# Side-chain swaps in a minibinder against acyl-coenzyme A thioesterase THEM4

The binder covered a target helix bearing both aromatic and acidic side chains, an exposed strand beside it, and the adjoining loops. The target was acyl-coenzyme A thioesterase THEM4 from Nocardioidaceae, possibly a single domain of it. The 65-residue minibinder paired its first strand with the target's strand and laid its helices against the helical face. All structures and outcomes described here were computed, and none was measured.

Target sequence: MHRFDPRQEGAPGITHGGLVAAAFDDLFGFLLYRVGELAVTRSLTVEYLRPVLLRTDYEFSAHVRDRSGRRLHVEAAALDADDSPVATAHATFVVVDVEHFEQGNPVGRS

Starting binder: MIEIIVVLPLLGQATPEERAEAERVVREFIEETGPDSPALRARVLERFRRHAPLIPIDEIRVRRN

The predicted pose of the binder on its target:
């Protein structure tokens, strides 16, 4: 198993699988923002169906599939120009109450 | 159902111009679409910045189905 480096190419011209996963994670971040949820990832599963090519436009789409208590189950796919999936993802997020960023270095309070 | 659609030219390394355009697209999405919450805005920008050199964004759309 190679160490993930988001700047690394997989095979020539093919996007590294870790970068595809990072793209899905970002997409879910936009989704959570749009629906107004502060949440942490519980799980993320990516299925790689066909090679994902570098410098090729893909349409990534995501939606909330369901909610159960504080859990959000989300689904996503990356589509090529023919609307065929090259990869899919699903994830579970846990909604958290308002948690401020850590105040490890508050101004004027050390 | 709310669906987020993002167009990505997955790159091994984005040019400075690609990074600048992606940031503009993300900030526009934040300003036009989401809740009025500084905490959520900061969170989504923080997540975007982690991957911005490698995952430029051409477009973000919101669709209600």

Each step made swaps in the binder and was compared with the baseline, the best design up to that point.

## Step 1: Arg47Lys

Arg47Lys sharply lowered predicted affinity and was discarded. On the binder's second helix, Arg47 had formed a salt bridge with target Asp25, hydrogen-bonded to its backbone and rested against target Gly29. The variant could not be placed reliably. Since lysine is also positive, charge alone was apparently insufficient.

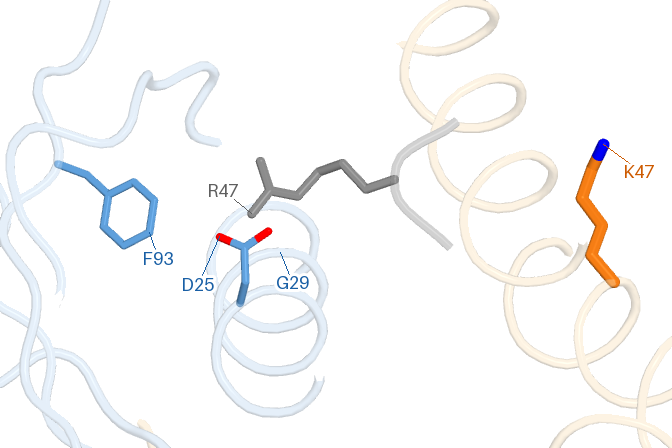
Arg47Lys laid onto the earlier pose near target Asp25 and Gly29, with the old side chain gray, the new one orange and target residues blue. These views use one predicted model apiece and draw its polar contacts as dashes; the text counts only contacts that most of the models share.

## Step 2: Pro9Gln + Ala39Ile

With Pro9Gln + Ala39Ile, predicted affinity was higher, and both entered the baseline. In the binder's first strand, Pro9 had only grazed the target, whereas glutamine lay along target Arg55, Thr56 and Asp57 and hydrogen-bonded to the aspartate. On the second helix, isoleucine reached target Leu38 and Val98, where alanine had made no lasting contact. Either addition could explain the gain.

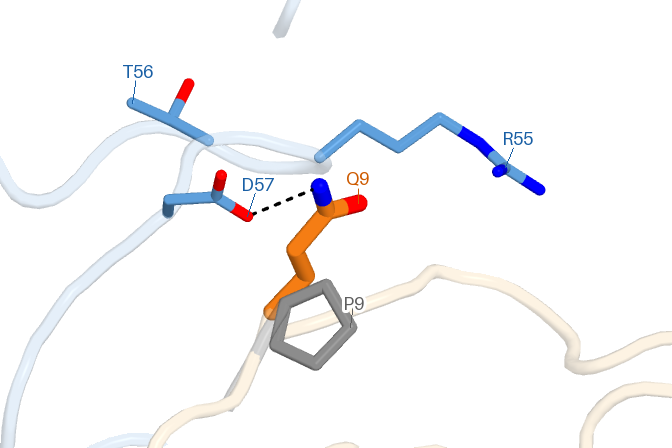
Pro9Gln beside target Arg55, Thr56 and Asp57.

## Step 3: Ile30Phe + Pro35Val

Ile30Phe + Pro35Val raised predicted affinity and was carried forward. Binder Phe30, in the first helix, met target Tyr33 much as isoleucine had. In the following loop, Val35 traded contact with target Gly36 for Arg34 and added a backbone hydrogen bond to Tyr33. Replacing proline may have freed the loop to fit better, though neither swap was tested alone.

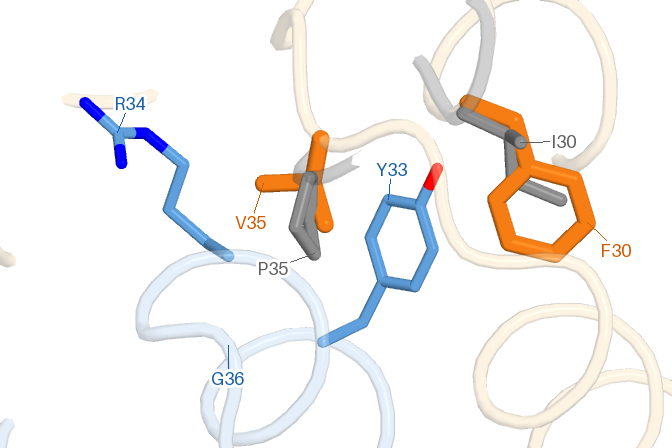
Ile30Phe and Pro35Val with target Tyr33, Arg34 and Gly36.

## Step 4: Arg47Leu

Predicted affinity was much lower with Arg47Leu, which was dropped. The salt bridge to target Asp25 disappeared, and leucine merely brushed target Asp26. This short, branched side chain probably offered too little in exchange.

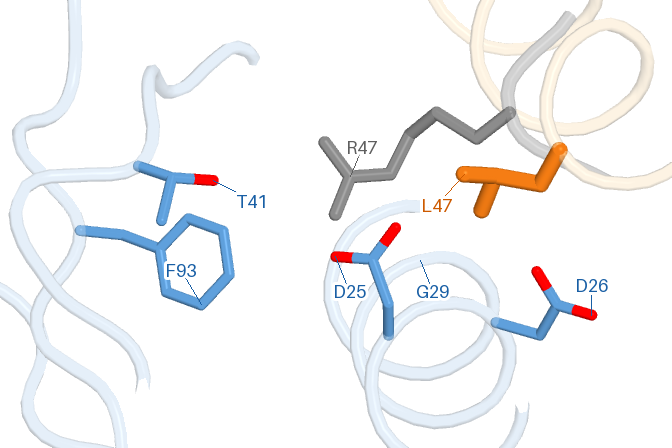
Arg47Leu near target Asp25, Asp26 and Gly29.

## Step 5: Gln9Pro + His51Ser

Gln9Pro + His51Ser gave far lower predicted affinity, leaving the baseline intact. Proline touched only target Arg55 and lost the hydrogen bond to Asp57. On the binder's second helix, His51 had hydrogen-bonded to target Asp26 and the Ala22 backbone, but serine, presumably too short, held no steady contact. Both losses may have mattered.

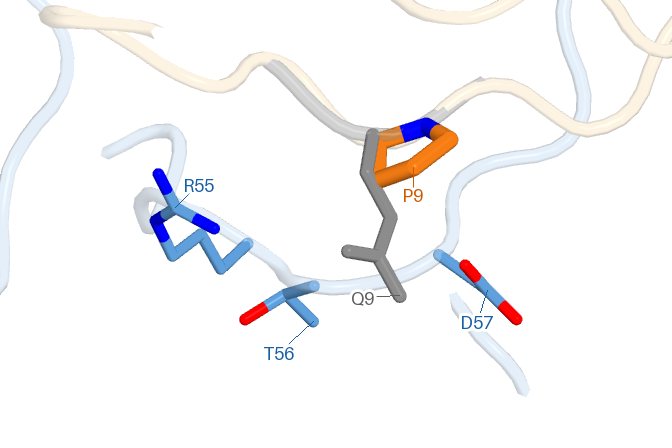
Gln9Pro against target Arg55, Thr56 and Asp57.

## Step 6: Gly12Glu + Thr33Ser

Higher predicted affinity followed Gly12Glu + Thr33Ser, and the pair was kept. In the loop after the binder's first strand, Gly12 had scarcely reached the target, while glutamate hydrogen-bonded to target His16 and leaned on target Leu54. Binder residue 33, in the first helix, shifted from target Arg34 to Tyr33. The new polar contact was a plausible, unproven contributor.

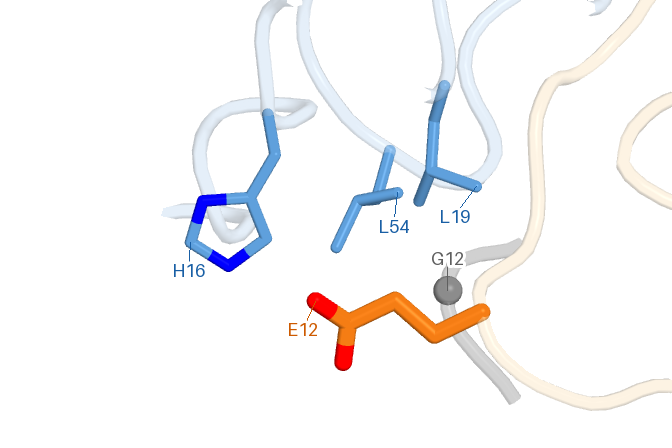
Gly12Glu among target His16, Leu19 and Leu54.

## Step 7: Val26Ala + Ile39Leu

Val26Ala + Ile39Leu lowered predicted affinity and was not retained. Alanine in the binder's first helix still touched target Phe30, with a smaller side chain. Binder Ile39 had spanned target Leu38, Val98 and Phe101, but leucine kept only Val98. Poorer hydrophobic filling at either site may have been responsible.

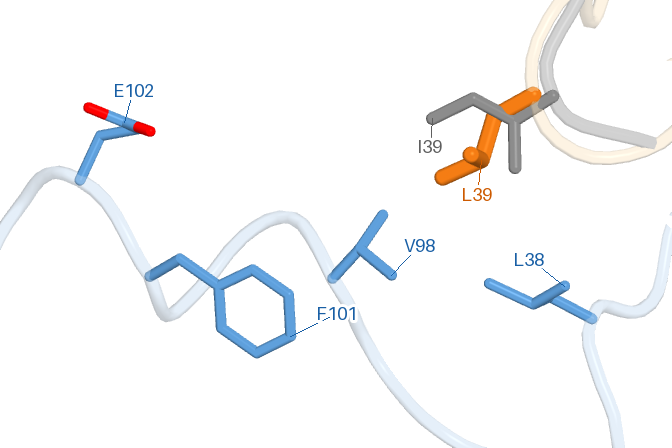
Ile39Leu near target Leu38, Val98 and Phe101.

## Step 8: Ile5Leu + Val62Thr

Predicted affinity fell steeply with Ile5Leu + Val62Thr, so the baseline stood. Ile5, on the binder's first strand, had contacted target Glu59, and Val62, on its second, target Arg34. No dependable pose emerged to explain the loss. Leucine favors strands less than isoleucine does, and threonine adds polarity, so either might have unsettled the sheet.

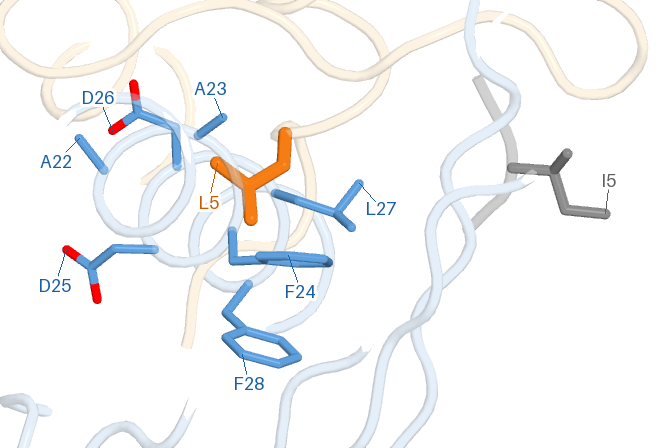
Ile5Leu laid onto the earlier pose, with target Ala22 through Phe28 drawn.

## Step 9: Leu40Val + Arg41Tyr

Leu40Val + Arg41Tyr was set aside with much lower predicted affinity. On the binder's second helix, Leu40 had covered target Tyr33, Gly36, Glu37 and Leu38, and the shorter valine lost Gly36 and Glu37. Tyr41 hardly met target Tyr33, on which arginine had rested. Binder Glu18 also lost its salt bridge to target Arg55, suggesting a wider disturbance.

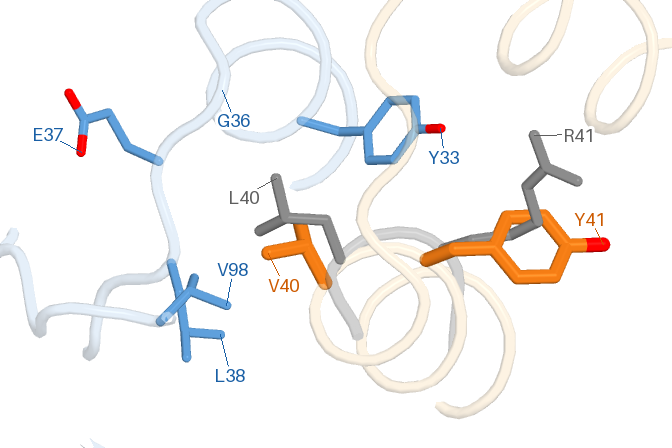
Leu40Val and Arg41Tyr around target Tyr33, Gly36, Glu37 and Leu38.

## Step 10: Glu3Trp + Ile5Arg

For Glu3Trp + Ile5Arg, predicted affinity was far lower, and neither swap was kept. Binder Glu3 and Ile5 had lain against target Ser61 and Glu59 along the paired strands. Arginine might have complemented Glu59, but the variant had no trustworthy pose. The larger side chains perhaps disrupted the pairing.

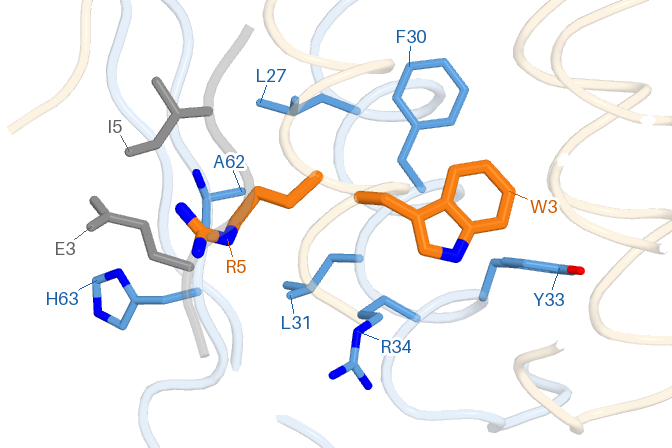
Glu3Trp and Ile5Arg laid onto the earlier pose, with target Arg34, Ala62 and His63 among the residues drawn.

## Step 11: Leu40Glu + Leu54Ala

Leu40Glu + Leu54Ala brought a large drop in predicted affinity and was abandoned. The variant's placement was uncertain. Glutamate would have put a charge into the largely nonpolar site of binder Leu40, beside target Glu37. Alanine shortened binder Leu54, a loop residue that had touched target Ala23 and Asp26. Either could have been costly.

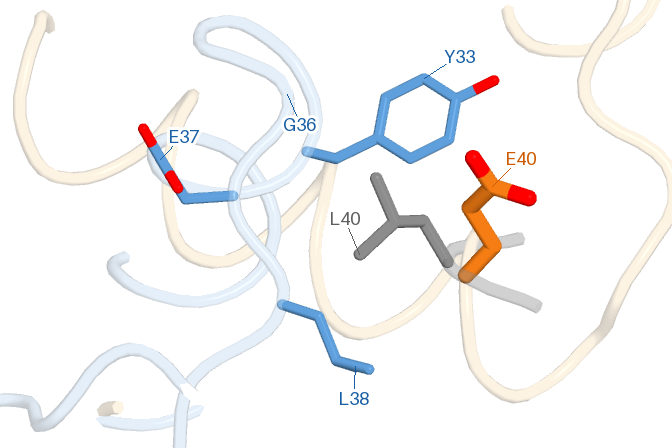
Leu40Glu laid onto the earlier pose by target Tyr33, Gly36, Glu37 and Leu38.

## Step 12: Val7Leu + Val62Phe

Much lower predicted affinity also ruled out Val7Leu + Val62Phe. Binder Val7 had contacted target Asp57 and Glu59, and Val62 target Arg34. With no credible pose, the cause remained open, although both swaps replaced compact, β-branched strand residues with bulkier ones.

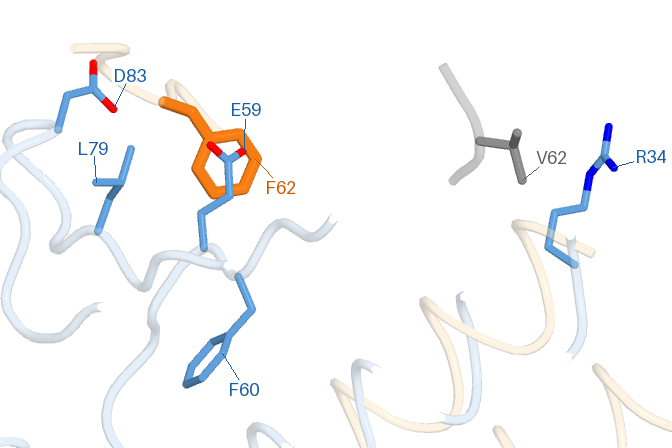
Val62Phe laid onto the earlier pose, with target Arg34, Glu59 and Phe60 drawn.

## Step 13: Leu11Val

Leu11Val gave higher predicted affinity and joined the baseline. This binder loop residue touched target Arg55 before and after, so its own contacts did not explain the gain. Binder Ile4 and Val6 picked up target Leu27, while binder Leu10 lost target Val20 and Ala23, suggesting that the strand had settled differently.

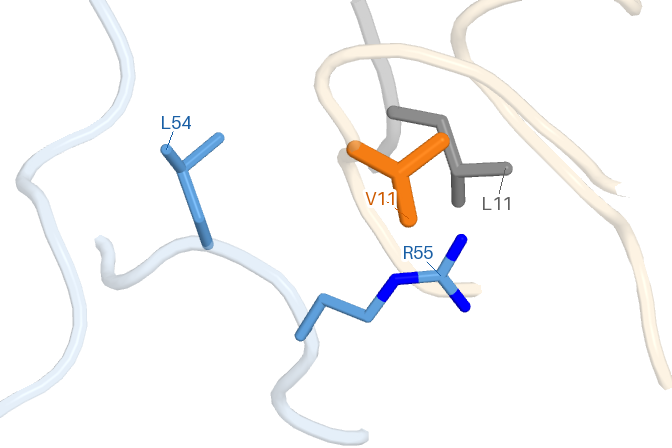
Leu11Val next to target Leu54 and Arg55.

## Step 14: Ile4Asp

Ile4Asp left predicted affinity far lower and was rejected. Binder Ile4 had nestled among target Leu27, Phe30, Leu31 and Arg34, pairing its backbone with target Ala62. Aspartate lost all of this and only skimmed the distant target Leu54. Burying a charge in that hydrophobic pocket was probably unfavorable enough to displace the binder.

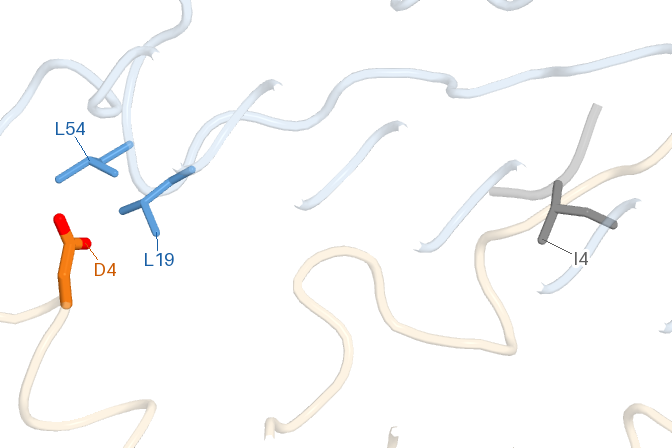
Ile4Asp near target Leu19 and Leu54, with the old binder laid onto the new pose.

## Step 15: Glu12Leu + Phe29Val

Under Glu12Leu + Phe29Val, predicted affinity dropped markedly, and the baseline held. Leucine preserved the contact of binder residue 12 with target Leu54. In the binder's first helix, Phe29 had bridged target Phe30, Tyr33 and Arg34, whereas valine reached only Phe30. Losing the ring seemed the likelier cause, though it was not isolated.

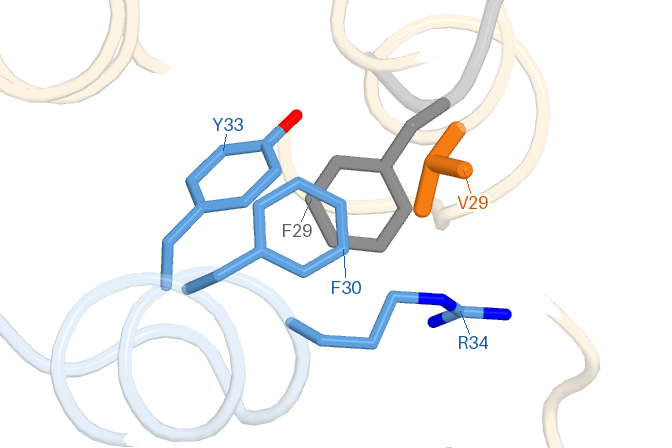
Phe29Val facing target Phe30, Tyr33 and Arg34.

## Step 16: Arg43Tyr + Ile60Tyr

Arg43Tyr + Ile60Tyr was discarded after a large fall in predicted affinity. On the binder's second helix, Tyr43 kept arginine's contacts with target Leu38 and Phe101 but lost its hydrogen bond to the target Ala39 backbone. On the second strand, Tyr60 still met target Phe30, yet binder Ile4 no longer did. The missing bond, crowding, or both may have contributed.

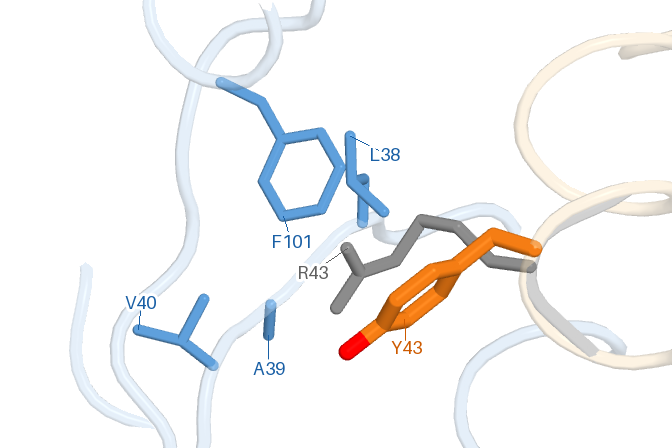
Arg43Tyr alongside target Leu38, Ala39 and Phe101.

## Step 17: Gln9Arg + Arg47Met

Predicted affinity was essentially unchanged by Gln9Arg + Arg47Met, and the baseline stayed. Binder Arg9 formed a salt bridge with target Asp57 in place of glutamine's hydrogen bond. Met47 gave up the bridge to target Asp25 but settled against target Asp26, Gly29 and Phe30. Methionine's flexible, nonpolar chain may have compensated as lysine and leucine had not, or Arg9 may have offset a loss.

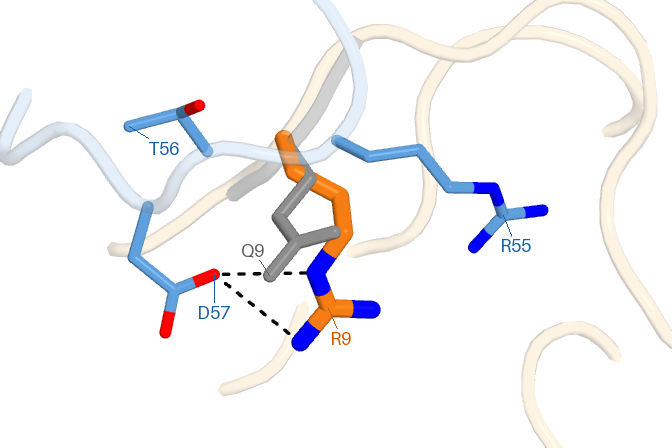
Gln9Arg with target Arg55, Thr56 and Asp57.

## Step 18: Ile5Tyr + Ile39Arg

Ile5Tyr + Ile39Arg produced much lower predicted affinity and was not adopted. Binder residue 5 moved from target Glu59 to Ser61, and binder Val6 lost target Leu27. Arg39 gained a salt bridge with target Glu102 but gave up isoleucine's contact with Phe101. The bridge evidently could not outweigh a disturbed strand or lost hydrophobic packing.

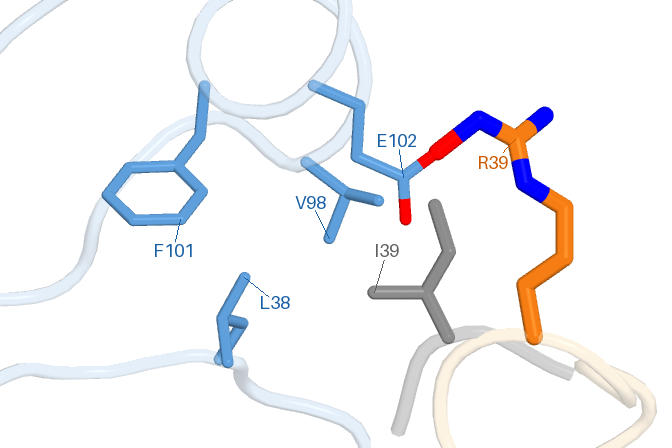
Ile39Arg near target Phe101 and Glu102.

## The final design

The best design was the baseline from step 13, carrying Pro9Gln + Leu11Val + Gly12Glu + Ile30Phe + Thr33Ser + Pro35Val + Ala39Ile. Its predicted affinity was far higher than the starting binder's, and its interface was modelled with confidence.

Final binder: MIEIIVVLQLVEQATPEERAEAERVVREFFEESGVDSPILRARVLERFRRHAPLIPIDEIRVRRN

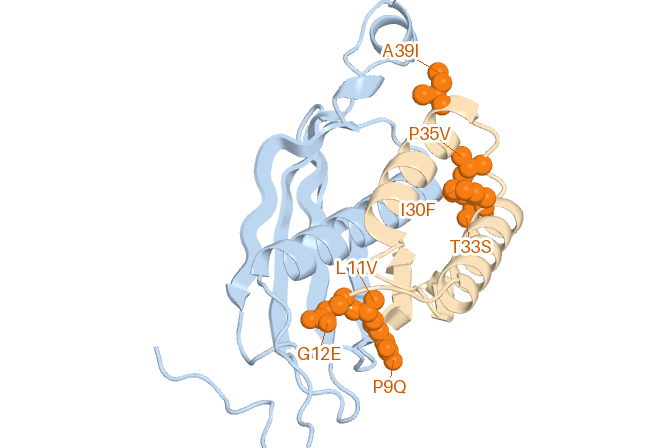
The final complex, with the target pale blue, the binder pale orange and side chains differing from the start as orange spheres.

## What this target wants from a binder

The predictions favored a strand whose backbone paired with target Ala62, Phe60 and Tyr58 through binder residues 4, 6 and 8. Position 4 called for a hydrophobic side chain, and β-branched residues at 5, 7 and 62 were never successfully replaced, although only paired swaps tested them. Around target Phe30, Tyr33 and Leu38, the favored designs had an aromatic ring at binder position 29, leucine at 40 and isoleucine at neighboring 39.

Favored polar contacts ran from binder Gln9 to target Asp57, Arg43 to the target Ala39 backbone, His51 to target Asp26, and Arg47 to target Asp25. Methionine at 47 was tolerated alongside Arg9. The predictions argued against lysine or leucine at 47 and aspartate at 4. Less certainly, they disfavored bulkier strand residues, charges at 39 or 40, and smaller side chains against the target's aromatic patch.